# Side-chain substitutions in a minibinder against an IrrE N-terminal-like domain

The starting design was a helical minibinder of 86 residues, set against an IrrE N-terminal-like domain-containing protein from Alphaproteobacteria. All structures and binding effects described here were computed rather than measured.

Target sequence: MKDPMLVIAEYWDRSPVPIEAIIRDVGLDLAFEDLDDSISGYIEKVGETYRIAVNLHHAVTRRRFTAAHELGHYVYHRDLLGNGVGDNRAYRTDGTNRPNPKIRPIHERQANAFAANILMPRHRLIGIENETTECLAERFGVSPAAMRIRLGR

Starting binder: MLEETKKRIRKVFAAKGNKELIKLFDYLLKNQDKFSDDEKKELRDLVNKKSLEALKSPSFSMRAKGVVAETVLLPHLGDPDGDKIS

The two are predicted to dock like this:
């Protein structure tokens, strides 16, 4: 398993950020699964390692954000994942599934912030005033809605 | 505790390698709840300032440190984008 900080540093100037390559280079398993529409994805502790699952039915930009969000949980919240049934996963949902009780709203906000920072890094948002939100969203591989929020448009 | 943390942030960007960044990340992971919203803002502002300075460096390793610090430190400090982009 590589240090996530070192892996992220290798991709500092890439657009769109190759989130699948980052996850692979850290040493995590990434799968695309047939999940209920209310579930965007999850991270799961499997023995001494972790896997990320992403809803294969969601749009590409949403899958990329979910993957980055789950990597955020690996980076920040590994200690909150247990080894038992019911506490070995953290789901990203619309609020209708079986959440790990140790994963609190603050942890979801932190994982969202991590995802925004890795996919839309602030250093790549300098000198872009004349570019449309839609062009930038395509460049970074995110939804126009996410890009608008990041830009304050 | 605020001034000590500011010194640690400055040390991250003065040090060679990433050992001080890893130490700071671990410190924030354990202590993030001990800062007020105003203190978190001061710390975010300092991280942003130092990261932008690092990103202007001709050194790849310093630019990389700026990217990583921005990516992995700000979520501990109440980054508002975590609330907005959910």
């Amino acid at each position: 398993m590589k240090d996530p900080m070192l892996v992220i540093a290798e991709y500092w100037d890439r657009s769109p950020v190759p989130i699948e390559a980052i996850i692979r280079d850290v040493g995590l398993d990434l799968a695309f699964e047939d999940l209920d529409d209310s579930i965007s994805g999850y991270i799961e502790k499997v023995g001494e390692t972790y896997r990320i699952a992403v809803n294969l039915h969601h749009a590409v930009t949403r899958r990329r954000f979910t993957a980055a969000h789950e990597l955020g949980h690996y980076v920040y919240h590994r200690d909150l994942l247990g080894n038992g049934v019911g506490d070995n996963r953290a789901y990203r949902t619309d609020g209708t599934n079986r959440p790990n009780p140790k994963i609190r709203p603050i942890h979801e906000r932190q994982a969202n912030a991590f995802a925004a920072n890795i996919l839309m890094p602030r250093h790549r948002l300098i000198g872009i005033e004349n570019e449309t939100t839609e062009c930038l969203a395509e460049r970074f591989g995110v939804s126009p809605a996410a890009m608008r929020i990041r830009l304050g448009r | 505790m605020l001034e000590e943390t500011k010194k640690r942030i400055r040390k991250v960007f003065a040090a060679k390698g990433n050992k001080e960044l890893i130490k700071l990340f671990d410190y924030l992971l354990k202590n993030q709840d001990k800062f007020s919203d105003d203190e978190k803002k001061e710390l975010r502002d300092l991280v942003n300032k130092k990261s932008l300075e690092a990103l202007k460096s001709p050194s790849f390793s310093m630019r990389a440190k700026g990217v990583v610090a921005e990516t992995v430190l700000l979520p501990h400090l109440g980054d508002p984008d975590g609330d907005k982009i959910s």

The binder's fourth helix lay across the middle of the site, meeting target M5, A9, W12, Y76, F114 and I118. Helix 2 flanked it at target M5, V75 and Y76, while helix 3 reached target H123. Toward the binder's C terminus, aspartates paired with target R109, R122 and R150, and the tail rested on target F65 and I149.

## Along helix 4

In terms of predicted binding, F60K was an improvement over the starting design. Binder F60 had rested on target W12, whereas the lysine only grazed target L6 and E10. Nearby, binder R63 gained a salt bridge to target E10 and binder A64 met target M5 and L6, although helix 2 lost some packing. The benefit may have come from this rearrangement more than from the lysine's own contacts. K60 was carried forward.

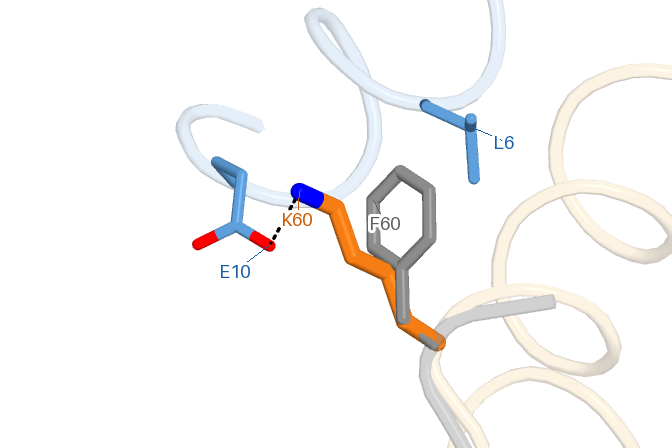
F60K beside target L6 and E10, with the old binder laid onto the new pose, the old side chain gray, the new one orange and target residues blue. Here and below, any dashes link polar atoms that lie close in one sampled model; only those that persist from model to model count as bonds in the text.

For V67F, the predicted outcome was a large gain of affinity. The valine had touched target M5, I8, A9 and W12. The phenylalanine kept I8 and W12 and reached target Y11, P121 and H123, suggesting that the ring filled a largely hydrophobic, aromatic recess too roomy for valine. This mutant became the best design so far, even though binder R63 lost its new salt bridge.

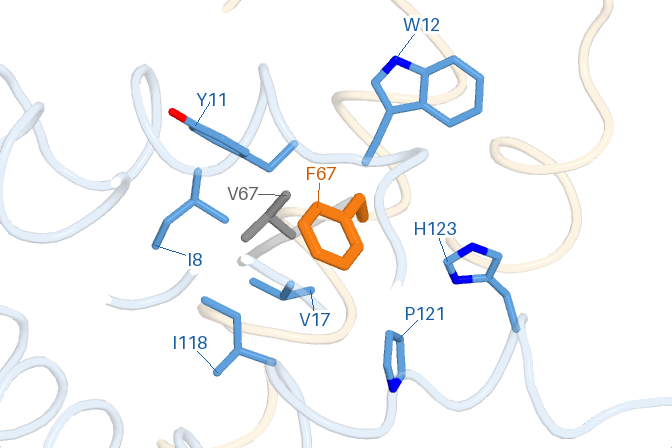
V67F among target I8, Y11, W12, V17, I118, P121 and H123.

If T71Q were made, binding would probably be severely compromised. Binder T71 sat against target N117 and I118 in the middle of the interface, where a longer polar side chain may have had no room. The mutant could not be placed reliably on the target, and threonine stayed.

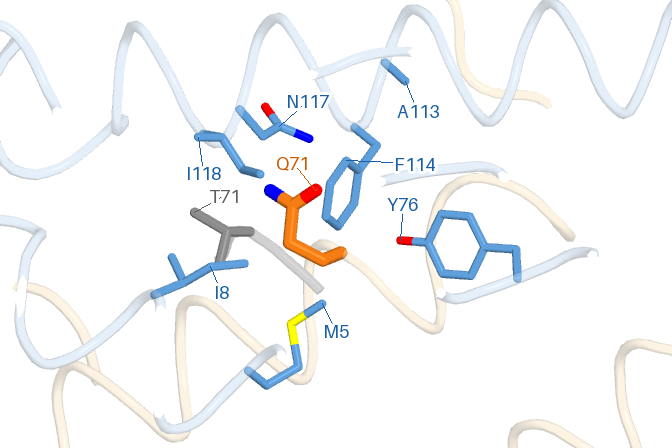
T71Q with surrounding target residues, including Y76, F114, N117 and I118.

## The end of helix 4 and the tail

The mutant combining L74F and S86V was dropped, as it was predicted to bind worse. Binder L74 had only brushed target N117 and R122, and the phenylalanine packed against that arginine. In the tail, valine preserved the backbone hydrogen bond to target R92. Elsewhere, however, binder L29, E70 and I85 lost contacts with target Y76, N117 and R150, respectively. Neither substitution could be blamed individually.

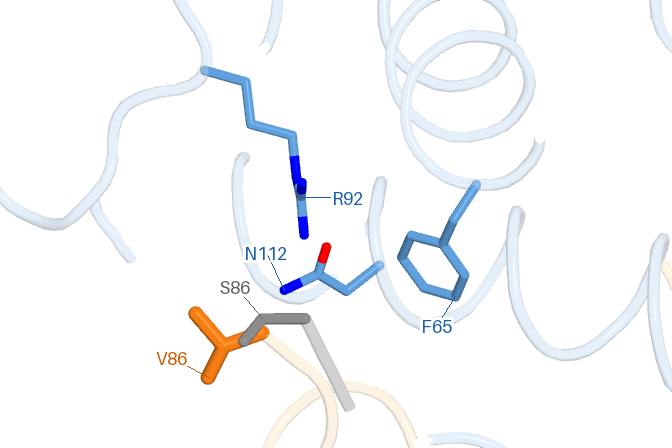
S86V near target F65, R92 and N112.

With P75L and K84W together, affinity was expected to fall sharply. Binder P75 had nestled among target Y76, Q110, A113 and F114, and binder K84 had lain against target I149. Both replacements added bulk that may not have fitted, but no dependable pose emerged to show where the trouble lay. Neither was kept.

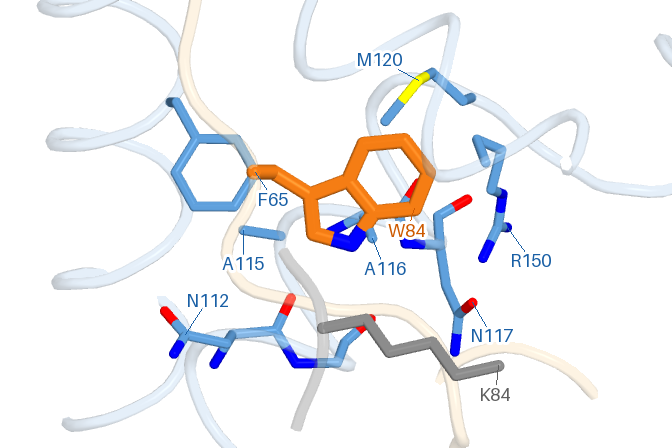
K84W, with the mutant laid onto the earlier design's pose, near target residues including F65, N112, M120 and R150.

For predicted binding, K60F with P75M was a long step backward from the best design so far. The former restored the starting phenylalanine where lysine had by then settled against target W12, and the latter put a long, flexible chain in the proline's niche. Again the complex could not be modelled with confidence. The shared loss of binder P75 suggested that its compact ring mattered, though it was never changed alone.

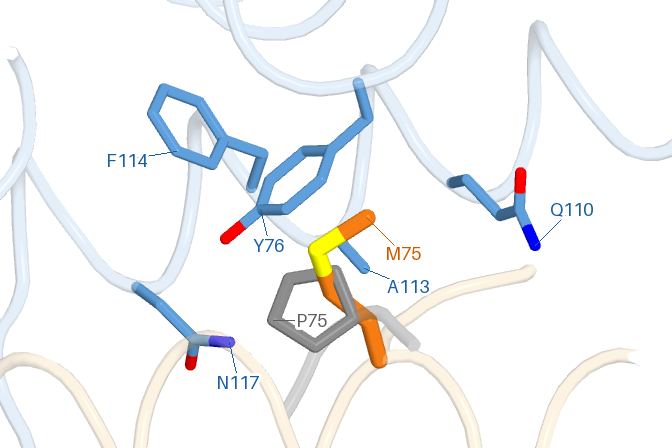
P75M among target Y76, Q110, A113, F114 and N117.

## The flanking helices 2 and 3

N48L, on helix 3, gave a large predicted loss of affinity. The asparagine had scarcely reached target R122, and leucine did pack against it. Other contacts were gained too, but binder N18, L29 and K60 came away from target L6, Y76 and W12, respectively. This exchange did not readily explain so large a loss, and the mutant was set aside.

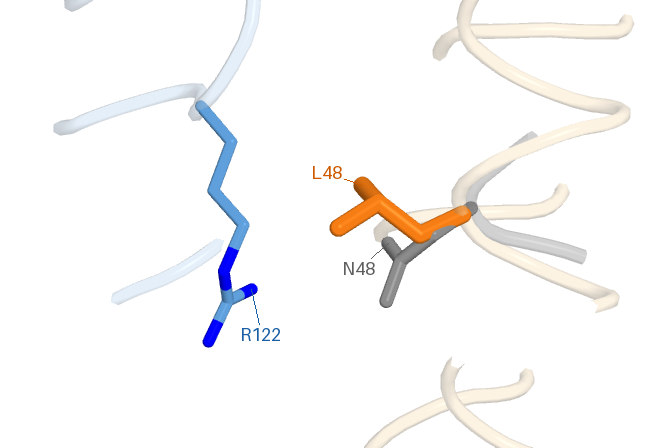
N48L beside target R122.

Were F25Y introduced on helix 2, binding would probably suffer badly. Binder F25 lay against target M5, V75 and Y76, and the tyrosine mutant had no trustworthy placement. Tyrosine adds only a hydroxyl, so the likely difficulty was fitting that polar group into a snug, greasy patch. Phenylalanine was retained.

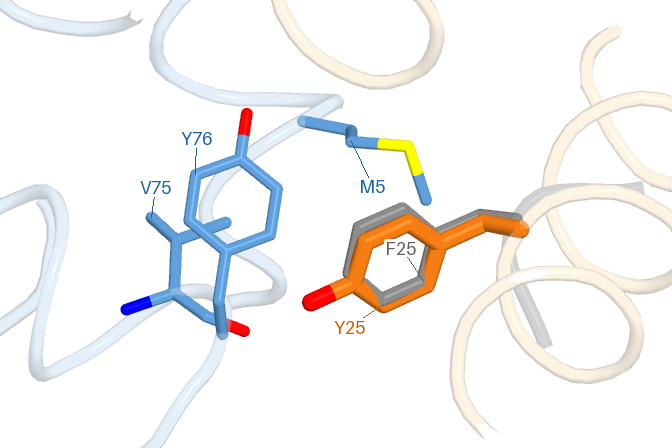
F25Y against target M5, V75 and Y76, with the mutant laid onto the earlier design's pose.

The mutant pairing R44F with N48L was a keeper, predicted to bind better than the best design so far. Binder R44 had made no lasting target contact; the phenylalanine lightly touched target R122, while the leucine again packed against it. Since N48L alone had fared badly, R44F made the difference in this setting, perhaps by removing a positive charge near the target arginine and giving the leucine a nonpolar neighbour. R44F was not tried alone, and both substitutions went forward.

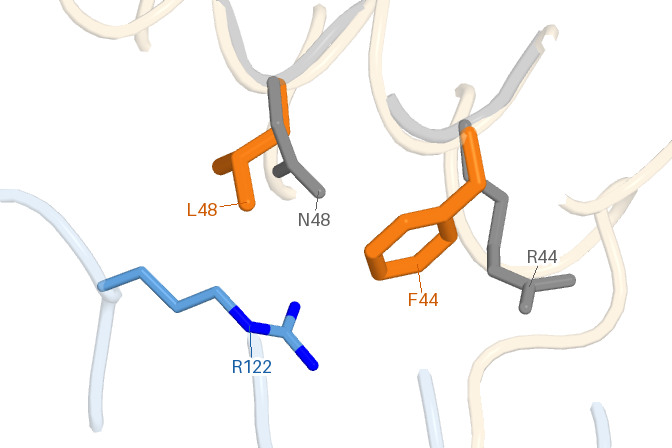
R44F and N48L beside target R122.

In the event of F44E, affinity would probably drop steeply. Glutamate might have been expected to pair with target R122, but it made no persistent target contact, and the ring's light touch was gone. Binder I85 also lost its packing against target R150. With either charge at binder position 44 faring poorly alongside L48, nonpolar character seemed to be what counted, and F44 stayed.

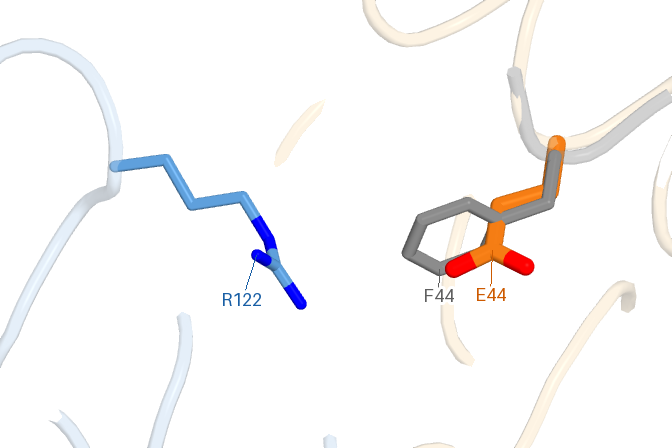
F44E near target R122.

## Helix 5

As far as modelled binding went, G82F was a major step backward. Binder G82 had only skimmed target R109, N112 and A113, whereas the ring met target F65, N112, A116, M120, A146, I149 and R150. Yet binder D81 lost its salt bridge to target R150, and binder E70 and P75 lost some packing. The ring probably made room for itself at the expense of existing interactions, and glycine remained.

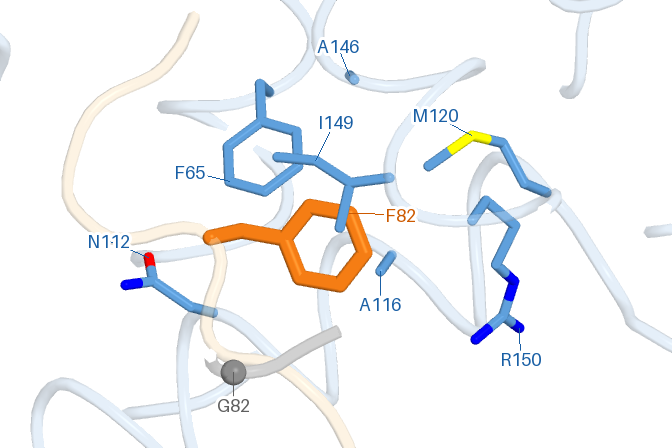
G82F, with the old binder laid onto the new pose, among target residues including F65, A116, M120, I149 and R150.

## Around target Y76 and Q110

For V72T, on helix 4, the prediction was essentially no change in affinity. Threonine has nearly the shape of valine, and it preserved both the packing against target M5 and the backbone hydrogen bond to target Y76. A small branched side chain apparently sufficed. The design kept valine.

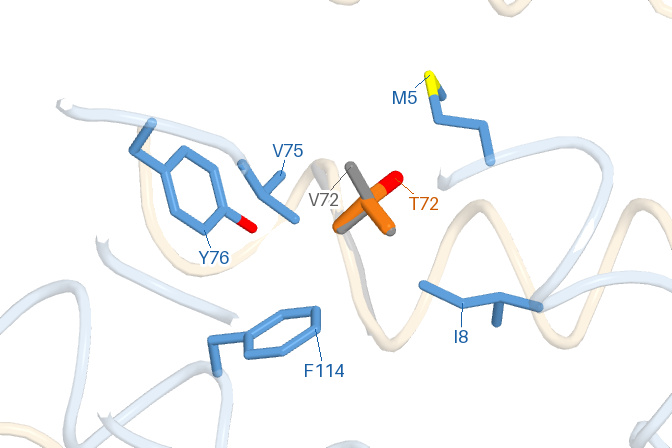
V72T among target M5, I8, V75, Y76 and F114.

If Q32S were made on helix 2, binding would probably be about the same. The glutamine had hydrogen-bonded to target Q110, and the shorter serine found no regular partner. That bond may have been worth little because water can satisfy the same groups. Serine was not adopted.

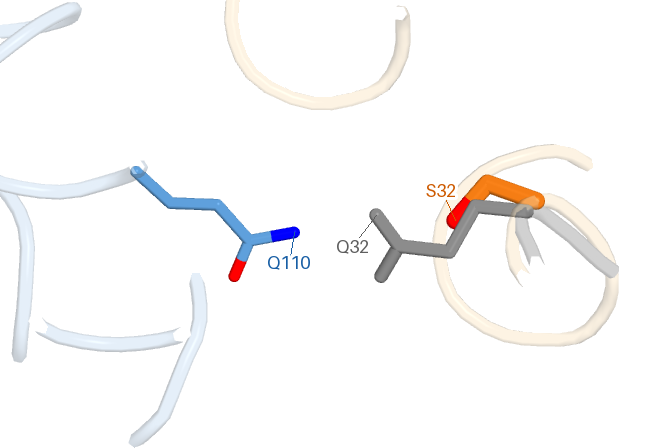
Q32S near target Q110.

## From target H123 to the target's N-terminal helix

The E70Q mutant was one to drop, with weaker predicted binding. Like the glutamate on helix 4, glutamine contacted target N117, P121 and the backbone of R122, but it lost the packing and hydrogen bonds to target H123. A carboxylate accepts hydrogen bonds at both oxygens, which plausibly suited this stretch better than an amide.

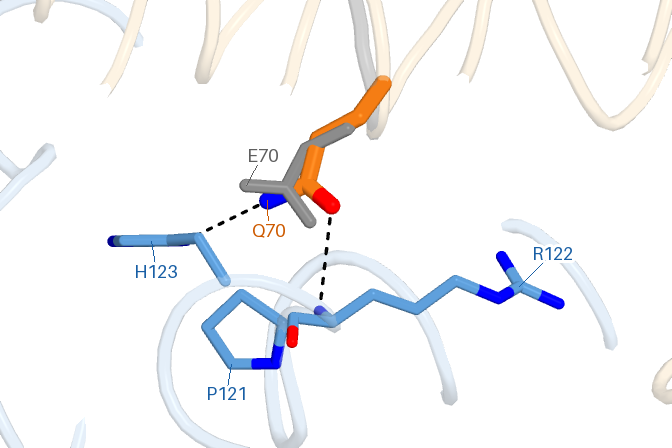
E70Q beside target P121, R122 and H123.

With R63F and K84G combined, affinity was expected to decrease greatly. The phenylalanine kept the arginine's contact with target W12 and added target A9, while glycine gave up the lysine's contact with target I149. The binder also shifted, and its I22 and F25 lost their hold on target M5. Either the new ring or a glycine loosening helix 5 could have been responsible, and neither was retained.

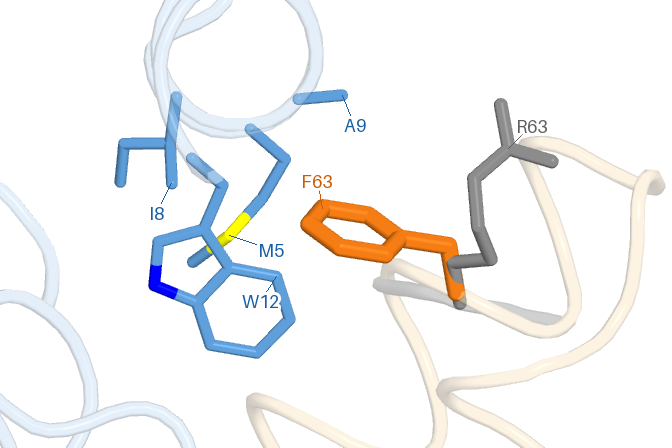
R63F near target M5, I8, A9 and W12, with the old binder laid onto the new pose.

In terms of computed binding, L21K on helix 2 was a large setback. The leucine had only grazed target M5, and lysine made no sustained target contact. Although helix 4 gained some packing, binder I22 and F25 left target M5, and F25 also left target V75. The leucine may therefore have served mainly to hold its hydrophobic neighbours in position.

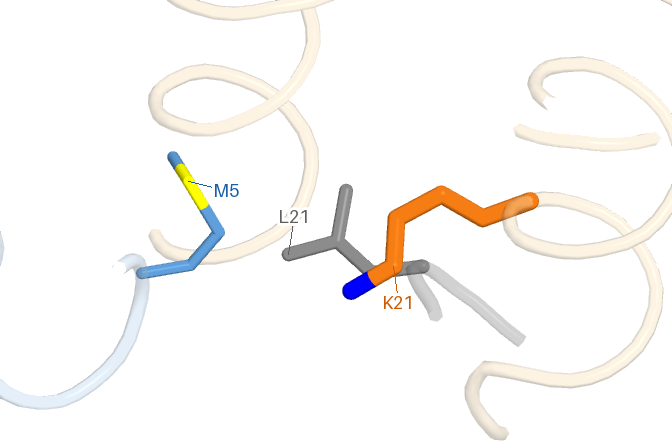
L21K near target M5.

## The interface as a whole

The best design overall carried R44F, N48L, F60K and V67F, and was predicted to bind far better than the start, with a confidently modelled interface.

Final binder: MLEETKKRIRKVFAAKGNKELIKLFDYLLKNQDKFSDDEKKELFDLVLKKSLEALKSPSKSMRAKGFVAETVLLPHLGDPDGDKIS

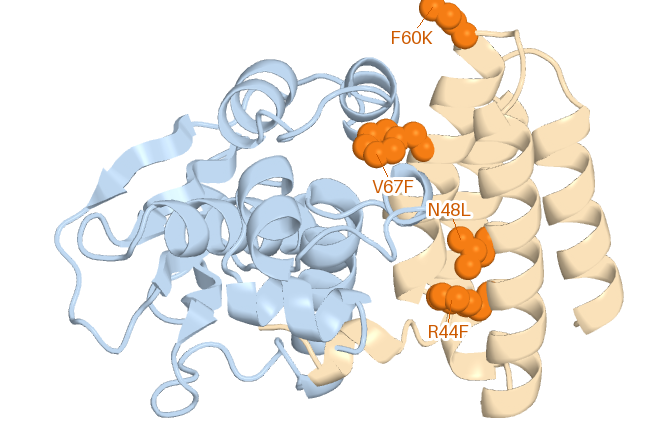
The final complex, with the target pale blue, the binder pale orange and side chains that differ from the start as orange spheres.

The predictions favored a binder anchored by helix 4, with an aromatic ring at 67 beside target Y11 and W12, a compact threonine at 71, glutamate at 70 for target H123, and probably proline at 75. Lysine was preferred to phenylalanine at binder position 60. On the binder's flanks, they favored nonpolar L21 and F25 near target M5, and F44 together with L48 near target R122. Binder D79, D81 and D83 supplied salt bridges to the target's arginines, though their importance went untested. Binder positions 32 and 72 tolerated serine and threonine, respectively.

In the binder, the predictions argued against added polarity at 21 or 25, a charge at 44 alongside L48, and extra bulk at 71 or 82. New packing at a substituted position was a poor guide by itself, since it often came with lost contacts elsewhere.